Side-chain swaps in a minibinder for a peptidylprolyl isomerase

The target is a peptidylprolyl isomerase from Sutterellaceae.

Target sequence: MPELTINKDSLVTIRVRMSDLQGNLLEETPEEGVAYLHGHADIFPKIEAALEGLKKGDKASVRLEPEDAFGEFDPDAVFVTDVEKLGDPETIVPGLVFDHVPGEANDGRHYRVTDVADGKAVLDANHPLAGWGLAFDITVLNVEDTDGKEAVGMDDTVVPSFLGFADKIIDEGDDEDDASEESPEPVTRH

Starting binder sequence: QRIKLTLEIFIKQLEKLGDDEKASIIDLLITKFERNFGMGNASKEEKKEFKKAMREAVREIRRRR

Predicted complex (target, then binder):
Amino acid sequence: MPELTINKDSLVTIRVRMSDLQGNLLEETPEEGVAYLHGHADIFPKIEAALEGLKKGDKASVRLEPEDAFGEFDPDAVFVTDVEKLGDPETIVPGLVFDHVPGEANDGRHYRVTDVADGKAVLDANHPLAGWGLAFDITVLNVEDTDGKEAVGMDDTVVPSFLGFADKIIDEGDDEDDASEESPEPVTRH
Amino acid sequence: QRIKLTLEIFIKQLEKLGDDEKASIIDLLITKFERNFGMGNASKEEKKEFKKAMREAVREIRRRR
């Protein structure tokens, strides 16, 4: 029985462990992995390229520089403002997202409150991993051919935000379909 | 040189704070810039130098000459 290899329109299930370049684990998929549709920009392009032609049971290791992952860190995307300019101090907590910085021109980016201290808030439009080089260790758990049958039960393919290059600063933050209540990039280190 | 450019922008952010004596906000900014800038291509030594340069910039601004 010939094993299917990954190509365009393959429905691929992968287990992924993402680490920083010092080997510290940052994110990982569940044991059952996550599915994506190959060739449709569901995941970072260089990861997709590394998976091309692999089959069930194969492994890949991919390093991404910041420009291939969540972008370079932009220091001009960080602002400090008084909490009272954002709203009722009791409601201003880390995780809130604003569509502009008070007193600054609207640049179309979304600013997340990352810290609150001493009556001030830090607003940051960078992805939490902007500026980071990242290492991905990937195991292919399954490959299915959807050629001629694409989207059979697959219209809601859920890709974690840490794998998606198409993850943009959008109204709902990083992960619209899967974790609208959950932070898409838990910056849990240690 | 990205390190120099990032340091220049960090200094500009500190100058915008003016007479901010709130050490916790300054430490949060230092940590944010160090963490997000230095985790990519920077070596362990480069991260140490960047952190050191940031803290020296804070001390110079606070001297007010």
């Amino acid at each position: 029985m010939p094993e299917l290899t990954i190509n365009k329109d393959s429905l691929v299930t992968i287990r992924v462990r993402m680490s920083d370049l010092q080997g510290n684990l940052l994110e990982e998929t569940p044991e059952e992995g996550v599915a994506y549709l190959h060739g449709h920009a569901d995941i970072f392009p260089k990861i997709e390229a590394a998976l091309e032609g692999l089959k069930k049971g194969d492994k890949a290791s991919v390093r991404l520089e910041p420009e291939d992952a969540f972008g370079e860190f932009d220091p001009d995307a960080v602002f400090v403002t008084d909490v009272e300019k954002l709203g009722d101090p009791e409601t201003i907590v880390p995780g809130l997202v604003f569509d502009h910085v008070p007193g600054e021109a609207n640049d179309g980016r979304h600013y997340r409150v990352t810290d609150v201290a001493d009556g001030k808030a830090v607003l940051d439009a960078n992805h939490p991993l902007a500026g980071w080089g990242l290492a991905f260790d990937i195991t292919v758990l399954n490959v299915e051919d959807t050629d001629g049958k694409e989207a059979v039960g697959m219209d809601d393919t859920v890709v974690p935000s840490f794998l998606g290059f198409a993850d943009k600063i959008i109204d709902e933050g990083d992960d619209e379909d899967d974790a609208s209540e959950e932070s898409p990039e838990p910056v849990t280190r240690h | 040189q990205r390190i120099k450019l990032t340091l220049e922008i960090f200094i500009k952010q500190l100058e915008k704070l003016g007479d901010d004596e709130k050490a916790s906000i300054i430490d949060l900014l230092i940590t944010k810039f160090e963490r997000n800038f230095g985790m990519g291509n920077a070596s362990k030594e480069e991260k140490k130098e960047f952190k050191k340069a940031m803290r020296e910039a804070v001390r110079e601004i606070r001297r007010r000459r």

All structures and binding effects described here are computed predictions, and none is an experimental measurement.

1. The first mutant carries N36→M in the binder's second helix. The starting design, which serves as the parent, has no reliable docked position, so N36 has no assignable partners. With this swap, the parent is predicted to remain the better binder. The mutant cannot be placed reliably either, which leaves no contacts to explain the difference.

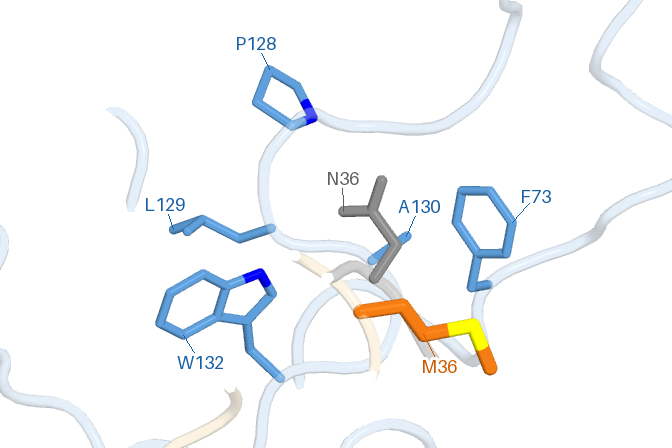
N36→M near target F73, A130 and W132, with the old side chain in gray, the new one in orange and target residues in blue. The close-ups each come from a single predicted structure, whose polar contacts are dashed; a bond that most other predictions lack is treated as absent in the text.

2. The swap I9→S falls in the first helix, where the isoleucine likewise has no defined partners. Its predicted effect on binding is favorable. The binder now docks, with S9 resting on target P75 and hydrogen bonding to target D76. A small hydroxyl side chain probably suits this acidic loop better than a branched hydrocarbon does. This mutant becomes the parent.

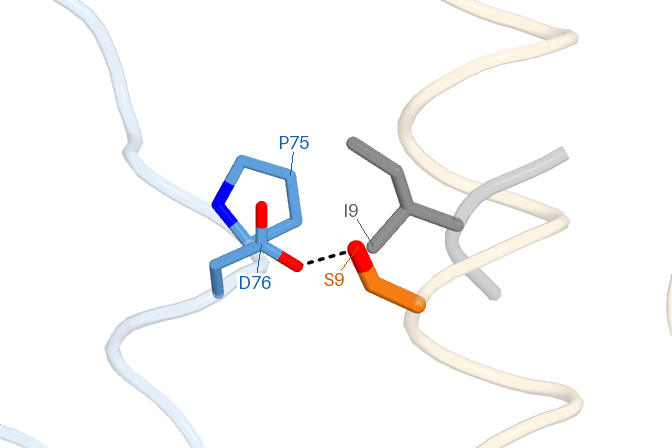
I9→S beside target P75 and D76.

3. This mutant combines T6→W and A23→S. In the first helix T6 lies against target P75, and in the second A23 grazes target D118. Against the parent, the pair is predicted to make a much better binder. W6 covers target F73 as well as P75, while S23 still only grazes D118. Binder K32 stops packing against target T114, and binder N36 loses a hydrogen bond to the backbone of target A130. The broad indole meeting aromatic and proline rings is the likelier source of the gain, although neither swap is tested alone. Both are carried forward.

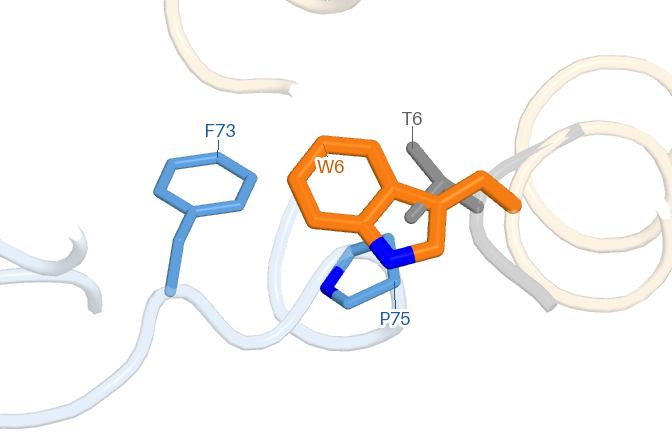
T6→W beside target F73 and P75.

4. The swaps Q13→R, L29→I and K32→E come together. Q13 lies against target V78 and F79 and hydrogen bonds to the backbone of V80, while L29 touches target V122. K32 rests on target V78, V122 and D124, with a hydrogen bond to T114 and a salt bridge to D124. The mutant is expected to bind far more loosely than the parent. It has no dependable docked position. Placing a carboxylate beside D124 is a plausible cause, but the other swaps may contribute. The parent is retained.

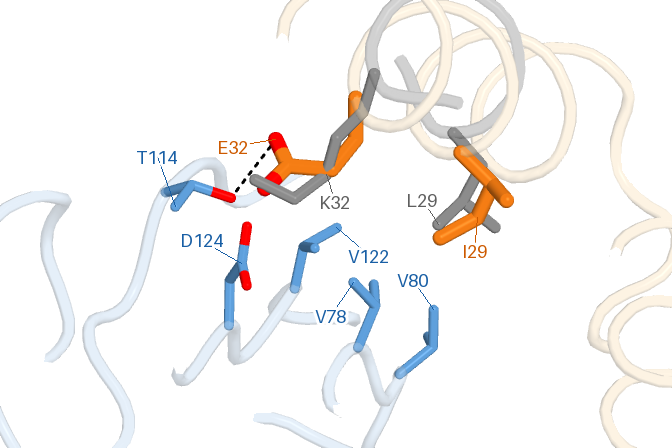
K32→E and L29→I with target V78, V80, T114, V122 and D124.

5. Next come W6→T, S9→I and M39→L. W6 covers target F73 and P75, S9 contacts target P75 and D76, and M39, in the second helix, leans on target W132. On this prediction, the swaps would make binding much weaker, and the parent stands. The binder no longer settles on a defined site. Positions 6 and 9 are back to their starting residues, so the result is consistent with their earlier gains, though the share of M39→L is unknown.

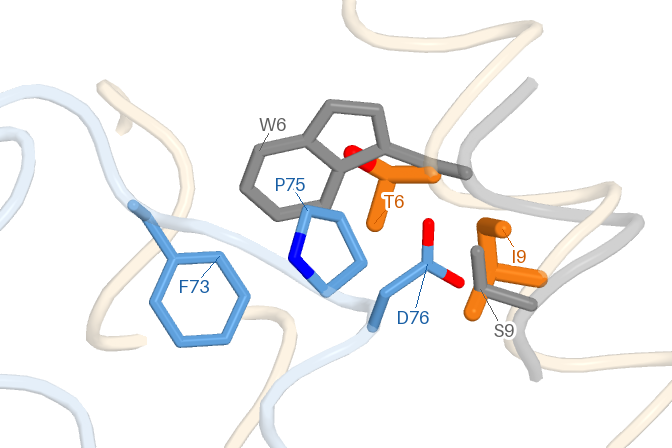
S9→I and W6→T with target F73, P75 and D76.

6. The single swap F33→V alters a second-helix residue that sits against target V78. The mutant probably binds far less strongly, according to the model, and is set aside. Its placement on the target becomes uncertain. Here the loss belongs to one position: valine is presumably too short to fill the ring's space, and its branching near the backbone also suits a helix less well.

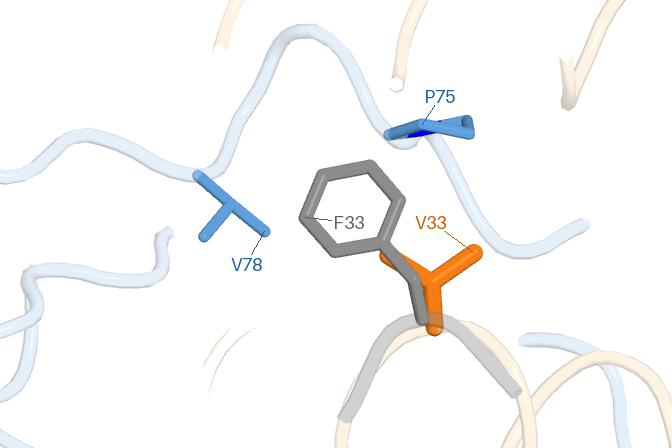
F33→V beside target P75 and V78.

7. This mutant carries K12→E, L29→V and K47→L, one in each helix. K12 brushes target D76, L29 rests on target V122, and K47 brushes target Q22. If these swaps are made, the parent is predicted to remain by far the better binder. E12 brings a like charge close to D76, V29 scarcely reaches target V80 and V122, and L47 has no lasting partner. Binder K32 gains contact with target F73, but the backbone of binder I25 loses its hydrogen bond to target D118. Repulsion and thinner packing could both be responsible.

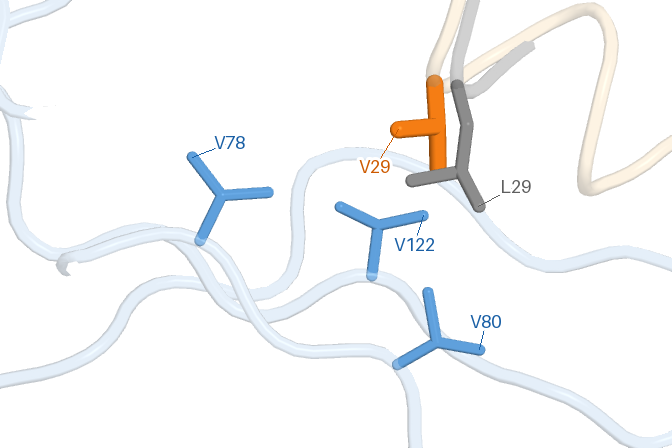
L29→V with target V78, V80 and V122.

8. Here the swaps are Q1→N, W6→D and L17→I. The terminal Q1 has no lasting target contact, W6 covers target F73 and P75, and L17, in the first helix, lies against target K120. The computed effect on binding is strongly unfavorable, leaving the parent in place. No reliable complex emerges. Aspartate at position 6 is the natural suspect, since it replaces a large ring with negative charge near an acidic loop, but it is not isolated.

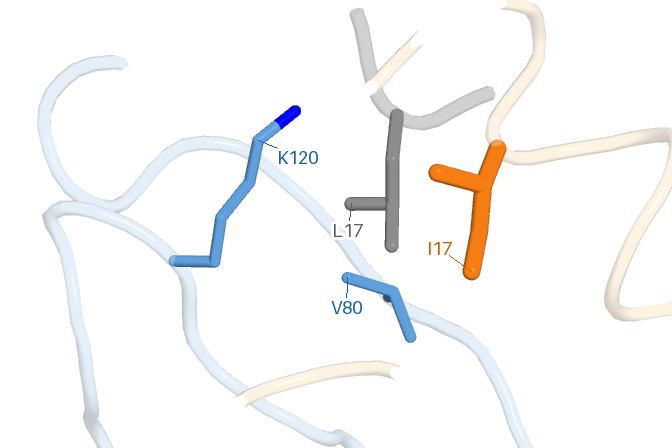
L17→I beside target V80 and K120.

9. The swaps S9→K, F33→I and K47→E replace residues that contact target P75 and D76, target V78, and, faintly, target Q22, respectively. Relative to the parent, they are predicted to leave a much poorer binder and are discarded. K9 forms a salt bridge with D76, but I33 and E47 have no steady partners. Binder F10 gains packing on target P75 and V78, and binder Q13 bonds to the V78 backbone. Meanwhile binder K16, I25 and K32 lose, in turn, a salt bridge to target E104, a hydrogen bond to target D118 and packing on target D124. The interface appears to shift, perhaps because the ring at position 33 is again missing.

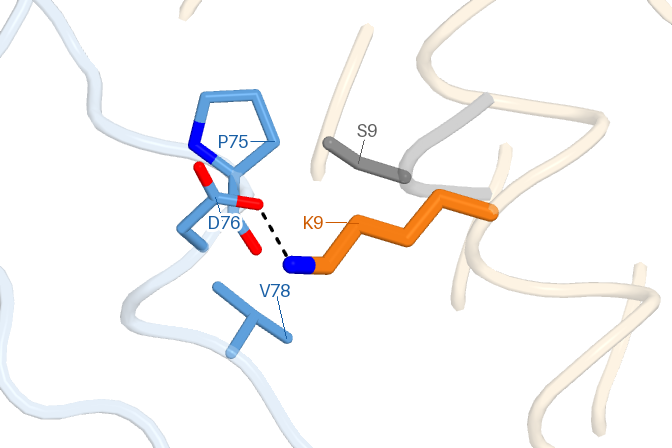
S9→K with target P75, D76 and V78.

10. The swap K16→R is made alone, at a first-helix lysine that forms a salt bridge with target E104. Predicted binding is about on par with the parent. R16 keeps the bridge, lies against target F79 and hydrogen bonds to the backbone of target V80, while binder Q13 adds a bond to the backbone of target V78. These additions bring no clear benefit, suggesting that the shared positive charge is what counts. The parent is unchanged.

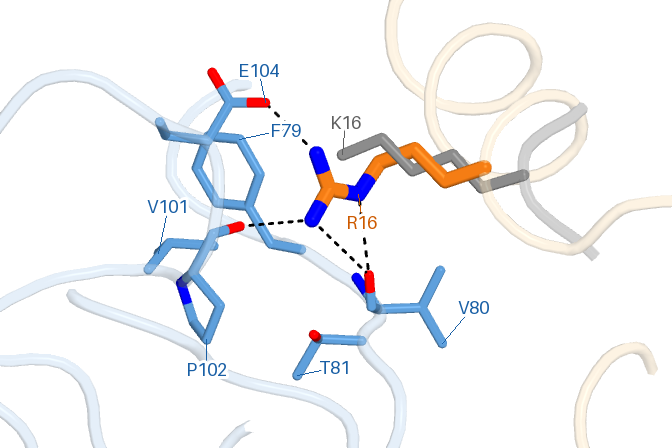
K16→R with target F79, V80, T81, V101, P102 and E104.

11. This mutant pairs K32→E with N36→Q. K32 spans target V78 and V122 and bonds to target T114 and D124, while N36 rests on target F73. On this prediction, binding would be much weaker, so neither swap is kept. The model cannot place the binder with any certainty. Both mutants containing E32 behave this way, which points to repulsion from D124, although each carries other changes.

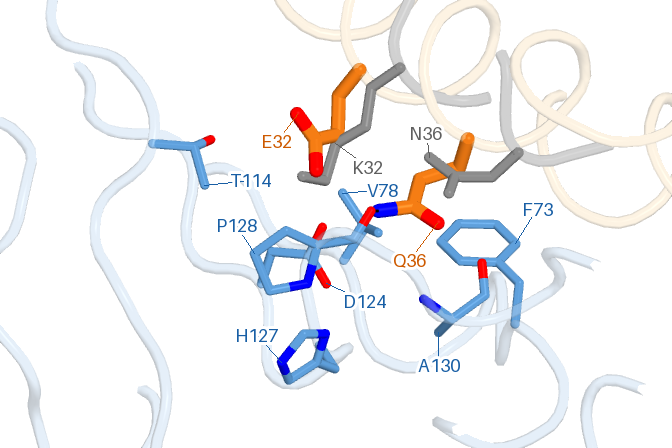
K32→E and N36→Q among target F73, V78, T114, D124 and A130.

12. The swaps W6→L and S23→K replace the ring over target F73 and P75 and the serine that skims target D118. This mutant is predicted to bind far less strongly, and the parent stays. L6 still touches F73 and P75, whereas K23 finds no stable partner. Binder R2 gains a salt bridge to target E72, and binder Q13 trades its hold on target F79 and the V80 backbone for a bond to the V78 backbone. Binder S9 loses its bond to target D76. The smaller leucine may seat the first helix differently, though K23 cannot be excluded.

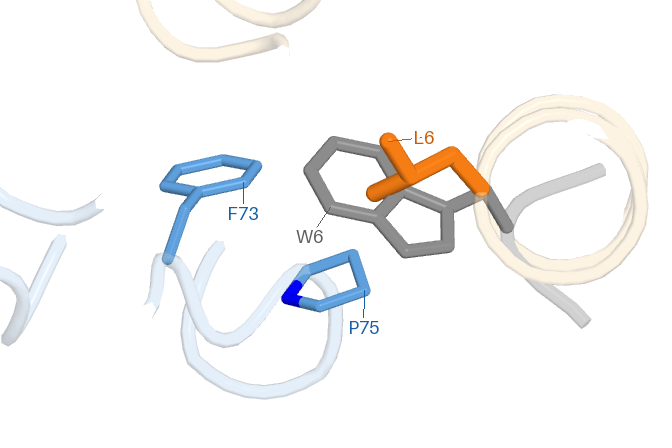
W6→L beside target F73 and P75.

13. This mutant combines L5→R, K16→R and G40→T. L5, in the first helix, has no lasting target contact, K16 pairs with target E104, and the loop residue G40 skims target L21, G131 and G133. With these swaps, the parent is predicted to be outperformed. R5 forms salt bridges with target D74 and D76 and lies against P75. R16 keeps E104 and bonds to the backbone of target V80, T40 makes no steady contact, and binder K32 loses packing on target D124. Since K16→R alone changes little, R5 on the acidic loop is the likeliest contributor. All three swaps enter the new parent.

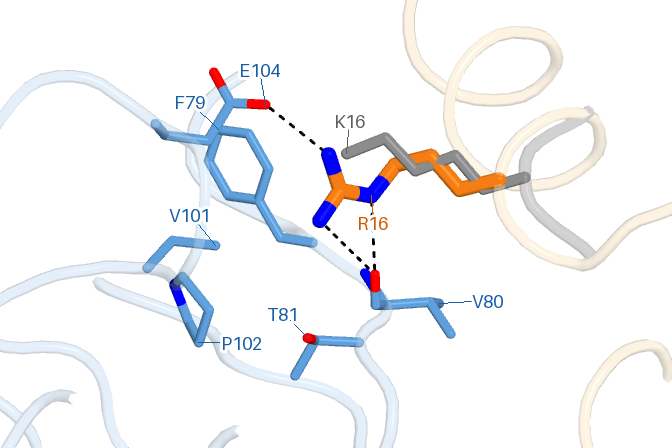
K16→R with target F79, V80, T81, V101, P102 and E104.

14. The swaps R5→T, K22→E and F33→Y follow. R5 engages target D74, P75 and D76, the loop residue K22 grazes target D118, and F33 sits on target P75 and V78. The predicted net effect on binding is roughly nil, and the parent is kept. T5 loses steady contact, but E22 forms a salt bridge with target K120. Y33 preserves the ring's packing and hydrogen bonds to the P75 backbone, and binder Q13 bonds to the backbone of target V78. These gains may offset the loss of R5.

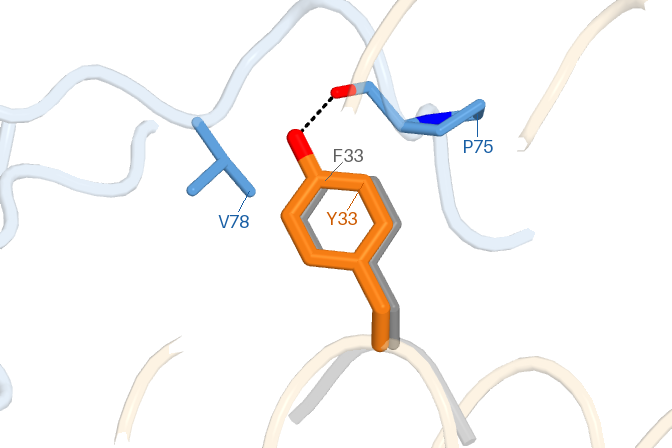
F33→Y beside target P75 and V78.

15. This mutant carries R16→K and L29→Y. R16 bonds to target E104 and the V80 backbone, while L29 lies on target V80 and V122. Against the parent, the pair is predicted to give a much poorer binder and is dropped. K16 keeps only the salt bridge, and Y29 rests on target V78 and V80, leaving V122. Binder Q13 loses its packing on V78, while binder K32 and M39 gain packing on target D124 and D20, respectively. Lysine and arginine at position 16 were comparable earlier, so the bulky tyrosine is the likelier cause.

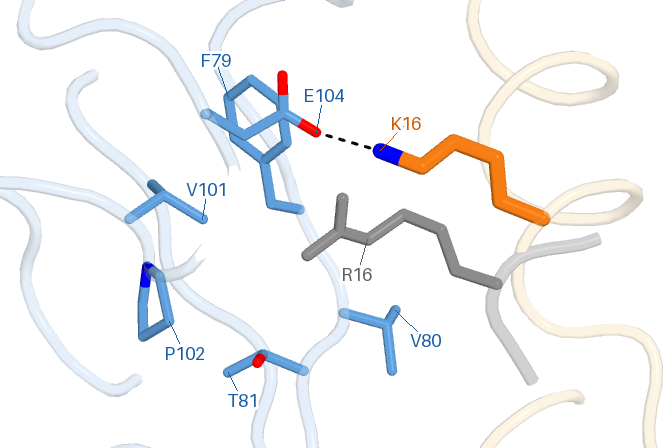
R16→K with target F79, V80, T81, V101, P102 and E104.

The best design overall is mutant 13, which carries L5→R, T6→W, I9→S, K16→R, A23→S and G40→T. It docks in a well-defined position and is predicted to bind far better than the starting design.

Final binder sequence: QRIKRWLESFIKQLERLGDDEKSSIIDLLITKFERNFGMTNASKEEKKEFKKAMREAVREIRRRR

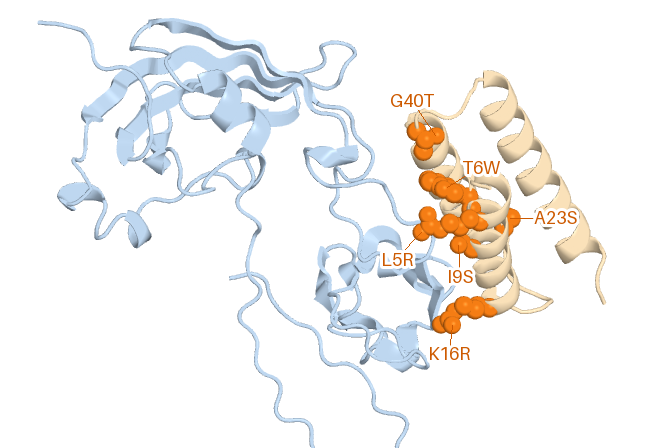
The whole final complex, with the target in pale blue, the binder in pale orange and side chains that differ from the start as orange spheres.

At the target loop from F73 to D76, the predictions favor tryptophan at binder position 6, serine at 9 and probably arginine at 5. On the target's strands they favor an aromatic ring at binder position 33 over V78, leucine at 29 over V80 and V122, and glutamine at 13 reaching the V80 backbone. Positive charges suit the flanking acids, with lysine at binder position 32 for target D124 and lysine or arginine at 16 for target E104. Binder L17, E21, I25, L28, N36 and M39 complete the interface, although their individual worth is unresolved.

The predictions disfavor shrinking the rings at 6 and 33, changing the size or branching of L29, and placing acids at 6, 12 or 32, near the target's own aspartates. Most of these preferences are inferred from combined swaps, with the firmest evidence coming from the single swaps at 9, 16 and 33.